# A minibinder interface on a Moraxellaceae VapC toxin

The binder covers a largely helical face of a type II toxin-antitoxin system VapC family toxin from Moraxellaceae. This surface combines a hydrophobic patch, a proline-rich loop and polar rims. Nothing here has been assayed: all structures and effects on binding are model predictions.

Target sequence: MTLSYLLDTNILSELVKPQPNAGVVAWILNHPEQLCFISVVTLSELQFGIERMPASARKEHIKTWLNHDLKARFASRIINIEDNIAIQCGTFRAIRQTQGIPLAIADGFIAASAFVHDLAVVTRNTKDFEHLDIQLINPFQ

Starting binder, 64 residues: MKNDSNFAFVIMLMLQQLAAMVEDDESSDKIVPQAKYMVDVITKYGPDTKETKELKEILESFIQ

In silico complex, binder last:
Amino acid sequence: MTLSYLLDTNILSELVKPQPNAGVVAWILNHPEQLCFISVVTLSELQFGIERMPASARKEHIKTWLNHDLKARFASRIINIEDNIAIQCGTFRAIRQTQGIPLAIADGFIAASAFVHDLAVVTRNTKDFEHLDIQLINPFQ
Amino acid sequence: MKNDSNFAFVIMLMLQQLAAMVEDDESSDKIVPQAKYMVDVITKYGPDTKETKELKEILESFIQ
């Protein structure tokens, strides 16, 4: 009945931009915090993006935000990759491979996490998650 | 309230971004639009508090 949400990495990476997309900002401000989840895959992708940044005050602020503010906000709402999610990821990737539209491993884990936990995926790239029997929301529109 | 917590999360991130722009010696061509965007967010979503009003005034000084 009450829909809960898995925020894809591109939602969080949008928020750290100087002028984030107004739809994303509105979406975050209008949805209950306790219904929003992130995957450990997103933590990995954010860390990767941060480490590639040149030295700057911006790099340091985003690093602090990830390691303190974001992790504190989602402390009980970070979804780990357990064996049921790992198996579901393999299933989704095989389905997409058979259809000729390969699913990247990171997207496979996101989709599998959403399926196992009955979450809607909030993402810019709803096309990347097509044909996976999961609910998709694009707040960029 | 939920909206206050979400607002604090978003606005503090934007403020930290603005502070980093100043520390990195970014030009006013980048700082002013960020400050204007933050004023819009505060105006639309901000709680009616002394702290929010003070933050908005500070940001408006960057725009002037």

The binder's first helix runs from target Glu33, across the patch around Leu15, Trp65 and Leu70, to Ala57. Its second helix meets the Pro18–Pro20 loop and Leu29. Each mutant is made from, and compared with, the best design so far, called the reference. Throughout, mutated residues belong to the binder and the partners they contact belong to the target.

## The hydrophobic patch and its borders

The first mutant combines F9W and Y45L. Phe9 rests on target Trp65, Leu70 and Arg73, and Tyr45 on Ala26 and Leu29. The prediction is a loss of affinity. Leu45 keeps its partners, while Trp9 trades Trp65 for Leu15, Ile28 and a hydrogen bond to Asp69. Binder Leu13 and Gln17 lose contacts with Val16, so the larger ring may unsettle the helix.

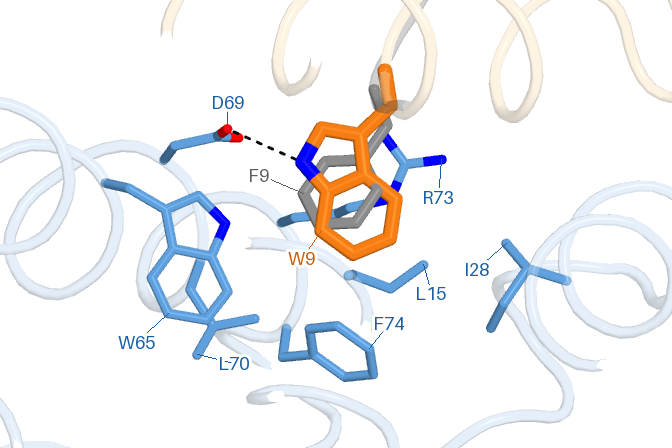
F9W near target Trp65, Asp69, Leu70 and Arg73, with the old side chain gray, the new one orange and target residues blue. These views use one predicted model apiece and draw its polar contacts as dashes; the description keeps to bonds found in a majority of the models.

D24F and P33V alter Asp24, which packs on Ser56 and Ala57 and hydrogen-bonds to the backbone of Ala57 and Arg58, and Pro33, which grazes Gln19. On this prediction, binding would be much weaker. Val33 packs on Gln19, but Phe24 retains only packing on Ala57. Aspartate probably caps the start of this target helix, which a phenyl ring cannot do.

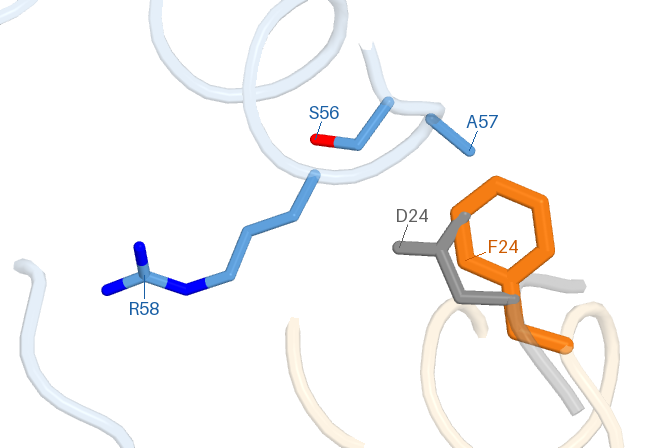
D24F beside target Ser56, Ala57 and Arg58.

F9M and A20T replace the ring on the hydrophobic patch and a methyl group against Ala57. There is reason to expect weaker binding. Thr20 hydrogen-bonds to His61, but Met9 holds only Arg73, suggesting that a flexible chain covers the patch poorly.

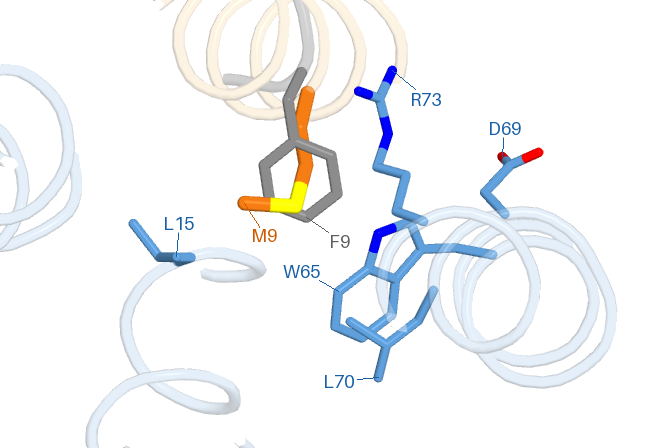
F9M with target Trp65, Leu70 and Arg73.

N6I is paired with P33Y, again beside Gln19. Asn6 packs on Leu29 and hydrogen-bonds to Arg73 and the backbone of Ile28 and His31. Against the reference, the mutant is predicted to be worse. Tyr33 packs on Gln19 and Ile6 on Ile28 and Glu33, which apparently does not repay the lost hydrogen bonds.

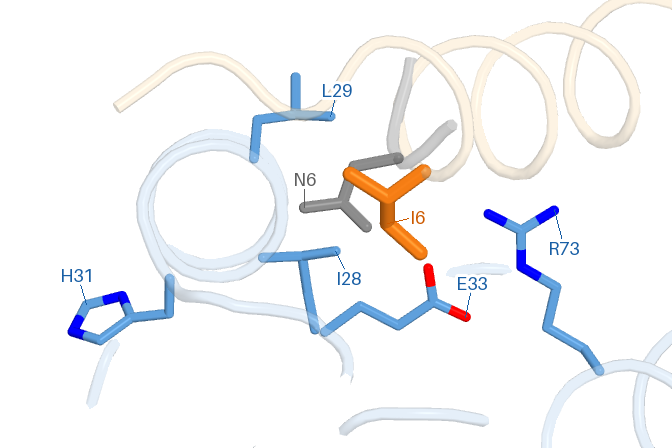
N6I with target Ile28, His31, Glu33 and Arg73.

F7L and Y45T change Phe7, which brushes Leu29, and Tyr45, which lies on Ala26 and Leu29. Predicted affinity falls sharply. Leu7 packs on Leu29, while Thr45 leaves it, keeps Ala26 and gains a backbone hydrogen bond to Asn30. Binder Asn6 loses Leu29 and Arg73, and Met14 loses Pro20, so the binder may have shifted.

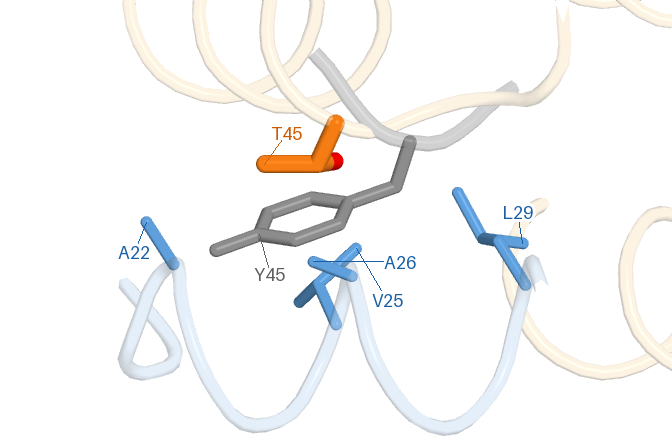
Y45T near target Ala26 and Leu29, with the old binder laid onto the new pose.

L13V, E23L and D24E affect Leu13 on Leu15, Val16 and Trp65, Glu23 on Ala57, and the Asp24 cap. The model would have binding become much weaker. Val13 no longer reaches Leu15, Leu23 finds no stable partner, and Glu24 loses the Arg58 backbone bond. Any of these could contribute.

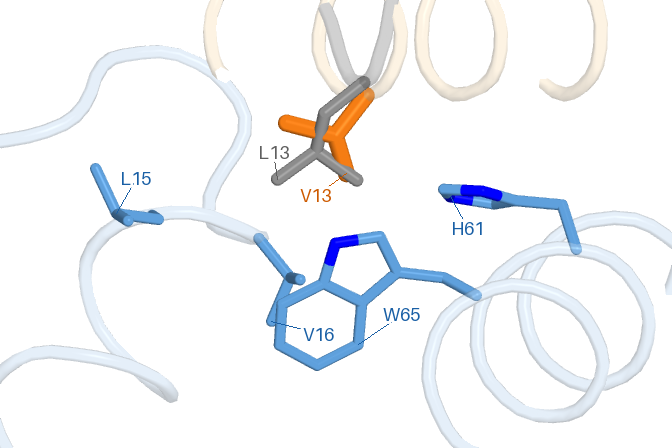
L13V with target Leu15, Val16 and Trp65.

A20E, D24K and P33G change Ala20 on Ala57, the cap, and the slight contact with Gln19. Much weaker binding is to be expected. Glu20 packs on Arg58 and His61 and hydrogen-bonds to the latter, and Gly33 remains marginal. Lys24 disengages, plausibly because a positive charge suits neither exposed backbone NH groups nor nearby Arg58.

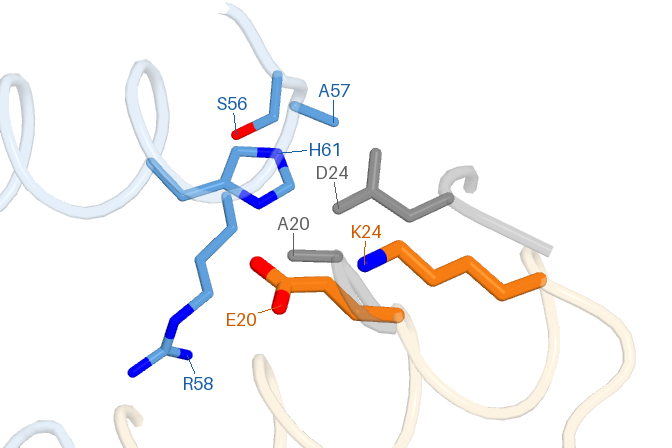
A20E and D24K with target Ser56, Ala57, Arg58 and His61.

## The Ile28–Glu33 rim and the His61 flank

N6Q and Q34E modify Asn6, bonded to Arg73 and the Ile28 and His31 backbone, and Gln34, which packs on Pro18 and bonds to its backbone. This mutant is predicted to be better and becomes the reference, so both mutations carry forward. Gln6 keeps the backbone bonds, though not the one to Arg73, and packs on Ile28, Leu29 and Glu33. Glu34 bonds to the Gln19 backbone. The longer amide may fill the rim better, but neither mutation is tested alone.

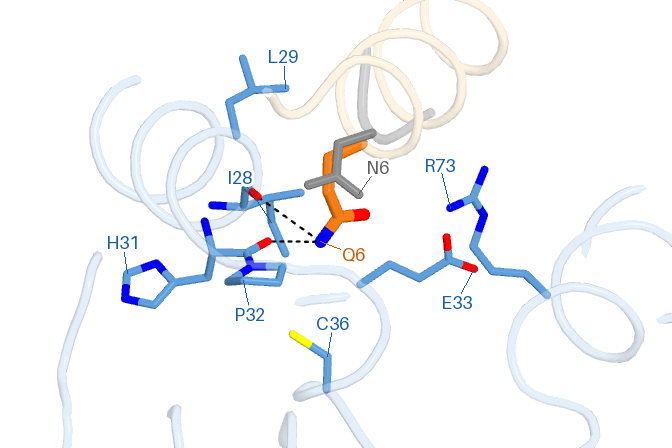
N6Q with target Ile28, Leu29, His31 and Glu33.

Q16N, A19Y and D24K change the cap and two peripheral residues: Gln16 skims His61, Trp65 and Asp69, and Ala19 skims His61. A large loss of affinity is predicted. Asn16 stays marginal, Tyr19 and Lys24 make no lasting contact, and binder Ala20 and Glu23 lose interactions with His61. This end of the helix seems to loosen without its cap.

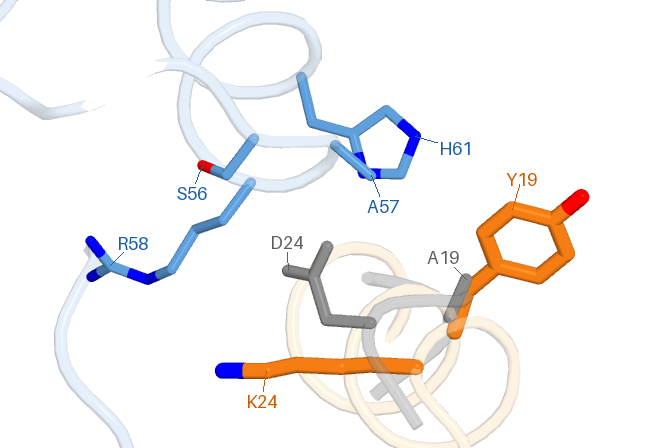
D24K and A19Y with target Ser56, Ala57, Arg58 and His61.

Q16D, Q17I and E34D alter the peripheral Gln16, Gln17, which packs on Pro18 and hydrogen-bonds to Arg58, and Glu34 at the Gln19 backbone. On this prediction, binding would weaken. Asp16 bonds to His61, Ile17 gives up Arg58 and packs on Val16, Pro18 and Ile62, and Asp34 packs on Pro18 and bonds to Gln19. These contacts offer no clear explanation.

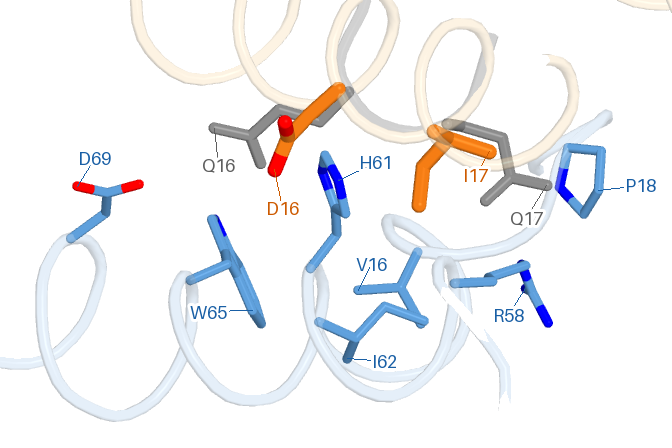
Q17I and Q16D with target Val16, Pro18, Arg58, His61 and Ile62.

S5D and F9L replace Ser5, hydrogen-bonded to Glu33 and Arg73, and Phe9 on the patch. There is reason to expect weaker binding. Asp5 keeps only its backbone bond to Arg73 and brings a negative charge close to Glu33, while Leu9 loses Trp65 and Leu70. Both repulsion and poorer coverage are plausible causes.

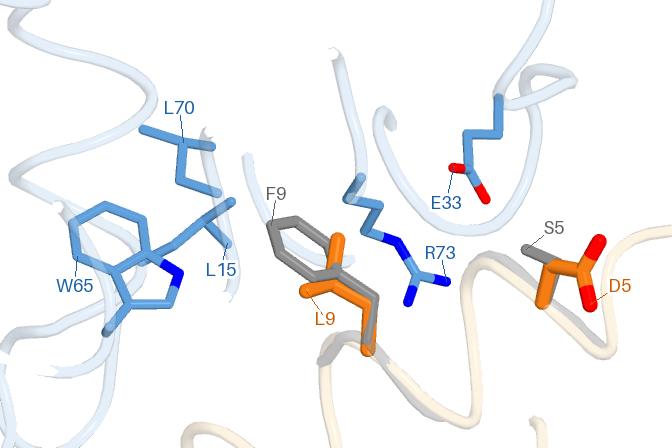
F9L and S5D with target Glu33, Trp65, Leu70 and Arg73.

Q17Y, D24W and Y37Q change Gln17 between Pro18 and Arg58, the cap, and Tyr37, which lies on Gln19 and Pro20 and bonds to the Pro20 backbone. The mutant is predicted to be far worse than the reference. No reliable bound arrangement emerges, so its contacts cannot be interpreted.

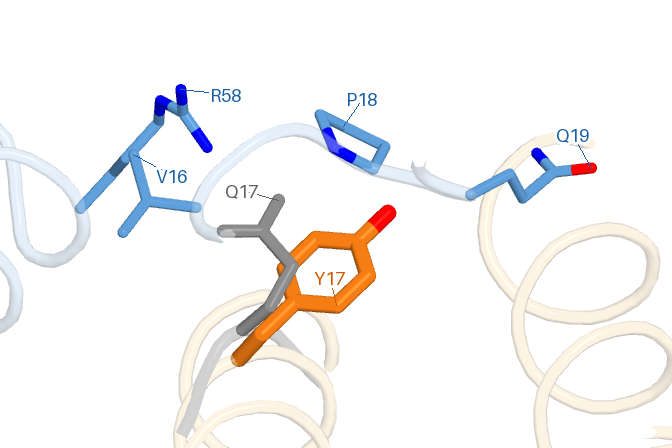
Q17Y near target Val16, Pro18, Gln19 and Arg58, with the mutant laid onto the earlier design's pose.

## The proline-rich loop and the neighbouring helices

N3D, F9W and E34Q alter Asn3, which packs on Leu29 and bonds to its backbone, Phe9 on the patch, and Glu34 at Gln19. The result is a predicted loss of affinity. Asp3 switches to the Glu33 backbone, and Gln34 keeps the Gln19 bond. Trp9 again spreads wider, now including Phe74, but leaves Trp65. Binder Val10 loses Ile28 and Leu13 loses Leu15, consistent with the indole crowding out its neighbours.

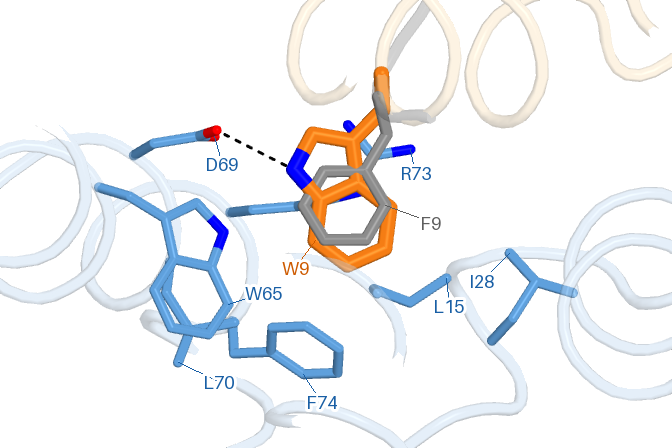
F9W with target Leu15, Ile28, Trp65, Asp69 and Phe74.

E23L and Y37G replace Glu23, which packs on Ala57 and bonds to His61, and Tyr37 on the loop. Binding would be much weaker on this prediction. Leu23 keeps only Ala57, Gly37 has no steady partner, and binder Met21 loses Pro18. Removing the ring probably uncovers the loop, and glycine may also destabilize the second helix.

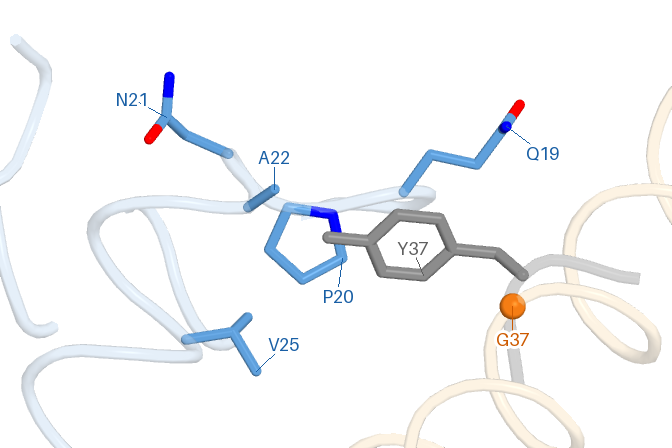
Y37G with target Gln19, Pro20 and Asn21.

N3M, Q6L and A20L change Asn3 at Leu29, Gln6 at the Ile28 and His31 backbone, and Ala20 against Ala57, Arg58 and His61. The expectation is much weaker binding. Met3 disengages, Leu6 merely packs on Ile28 and Glu33, and Leu20 keeps only His61. Binder Ser5 also loses hydrogen bonds, suggesting that the rim depends on a polar network.

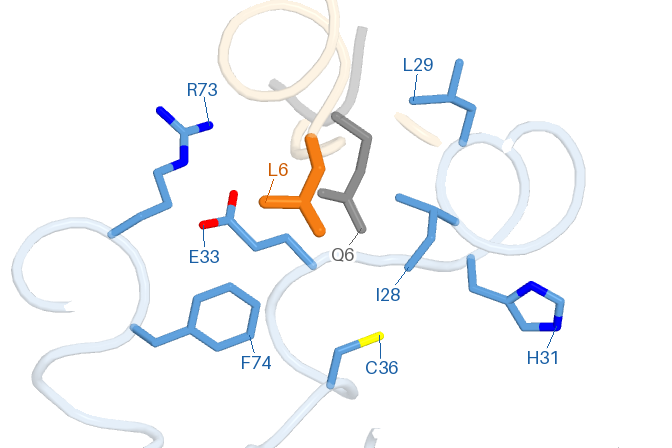
Q6L with target Ile28, Leu29, His31 and Glu33.

F9Y, Q16R and D24E affect the ring on the patch, the peripheral Gln16 and the cap. Compared with the reference, the prediction is worse. Arg16 packs on His61 and forms a salt bridge with Asp69. However, Tyr9 hydrogen-bonds to Trp65 and packs only on Arg73, and Glu24 again misses the Arg58 backbone. These losses may outweigh the new ion pair.

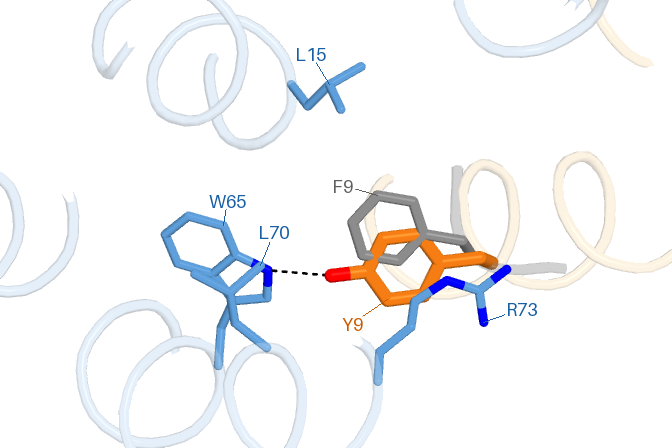
F9Y with target Leu15, Trp65, Leu70 and Arg73.

L13I, M14Q and Q17V alter Leu13 on Leu15, Val16 and Trp65, Met14 on Pro20, and Gln17 between Pro18 and Arg58. Affinity is predicted to rise, and all three mutations enter the new reference. Ile13 keeps the same partners. Gln14 retains Pro20 and adds hydrogen bonds to the Leu15 and Lys17 backbone, while Val17 gives up Arg58 and packs on Val16, Lys17 and Pro18. Together they seem to fit the entrance to the loop more closely.

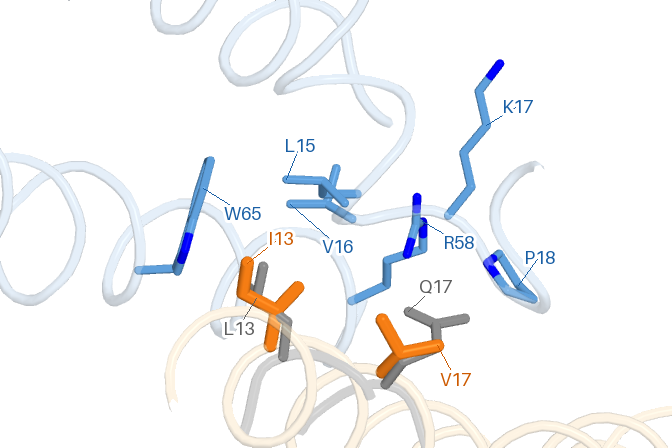
Q17V and L13I with target Leu15, Val16, Lys17, Pro18 and Trp65.

V17I, E23D and E34D change Val17 at that entrance, Glu23 on Ala57 and His61, and Glu34 on Pro18 and the Gln19 backbone. On this prediction, binding would weaken greatly. Ile17 holds only Val16, and Asp23 scarcely reaches its partners. Asp34 still contacts Pro18 and Gln19, though without the backbone bond. Side-chain length appears to matter, but the effects cannot be separated.

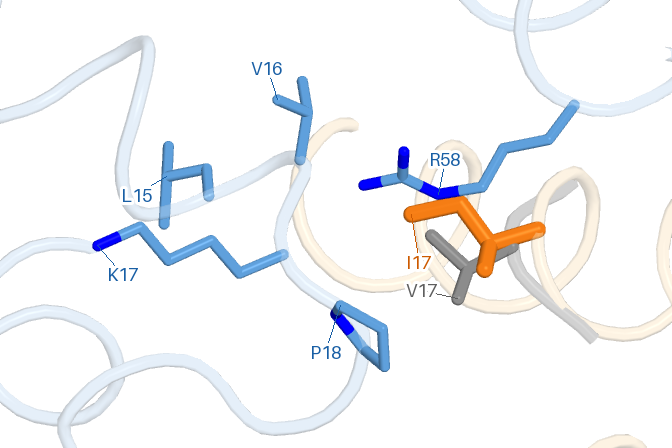
V17I with target Val16, Lys17 and Pro18.

N3S, Q6N and Y37L modify Asn3 and Gln6, which both pack on Leu29 and bond to the rim backbone, and Tyr37 on the loop. There is reason to expect weaker binding. Ser3 only grazes Glu33. Asn6 keeps its backbone bonds but loses Leu29 and a bond to Arg73 that Gln6 makes in this reference. Leu37 packs on the loop without bonding to Pro20. The smaller side chains probably leave both sites less well secured.

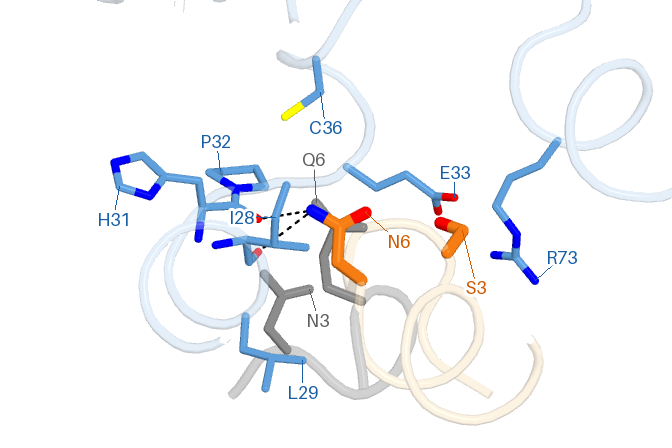
Q6N and N3S with target Ile28, Leu29, His31, Glu33 and Arg73.

## The interface as a whole

The best design carries N6Q, L13I, M14Q, Q17V and Q34E. It is predicted to bind better than the starting design, and its interface is modelled with confidence.

Final binder: MKNDSQFAFVIMIQLQVLAAMVEDDESSDKIVPEAKYMVDVITKYGPDTKETKELKEILESFIQ

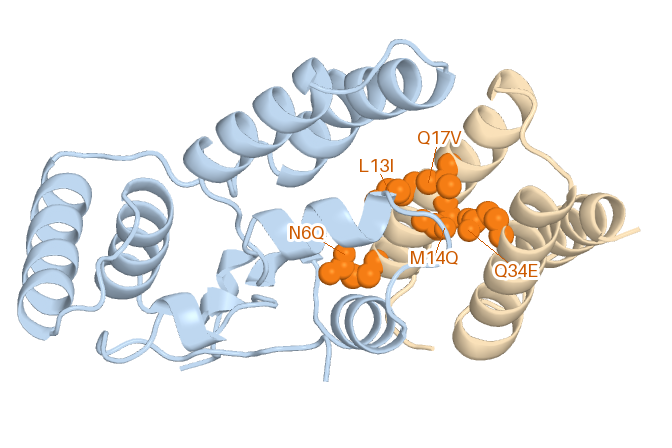
The final complex, with the target pale blue, the binder pale orange and side chains that differ from the start as orange spheres.

## What the target wants from a binder

Because every mutant combines mutations, preferences at individual positions are inferences. At the centre, the predictions favor phenylalanine at binder position 9, isoleucine at 13 and valine at 17, covering the target's hydrophobic patch and the entrance to its loop. Every mutant replacing Phe9 is predicted to bind less well, even when it adds contacts.

Around this core, the predictions favor polar groups that meet the target's backbone. Binder Asn3 and Gln6 engage the Ile28–His31 stretch, Gln14 reaches Leu15 and Lys17, and Glu34 and Tyr37 hold the proline-rich loop. Binder Asp24 caps the target helix at Ala57 and Arg58, and no mutant replacing it improves the prediction, even with glutamate. The favored design also keeps a small Ala20 and a long, polar Glu23 by target His61, and Tyr45 over Leu29.

The changes to avoid, on these predictions, are hydrophobic residues at binder positions 3 and 6, an acid at 5 beside target Glu33, bulk or positive charge at 24, shorter acids at 23 and 34, and removal of the rings at 37 and 45.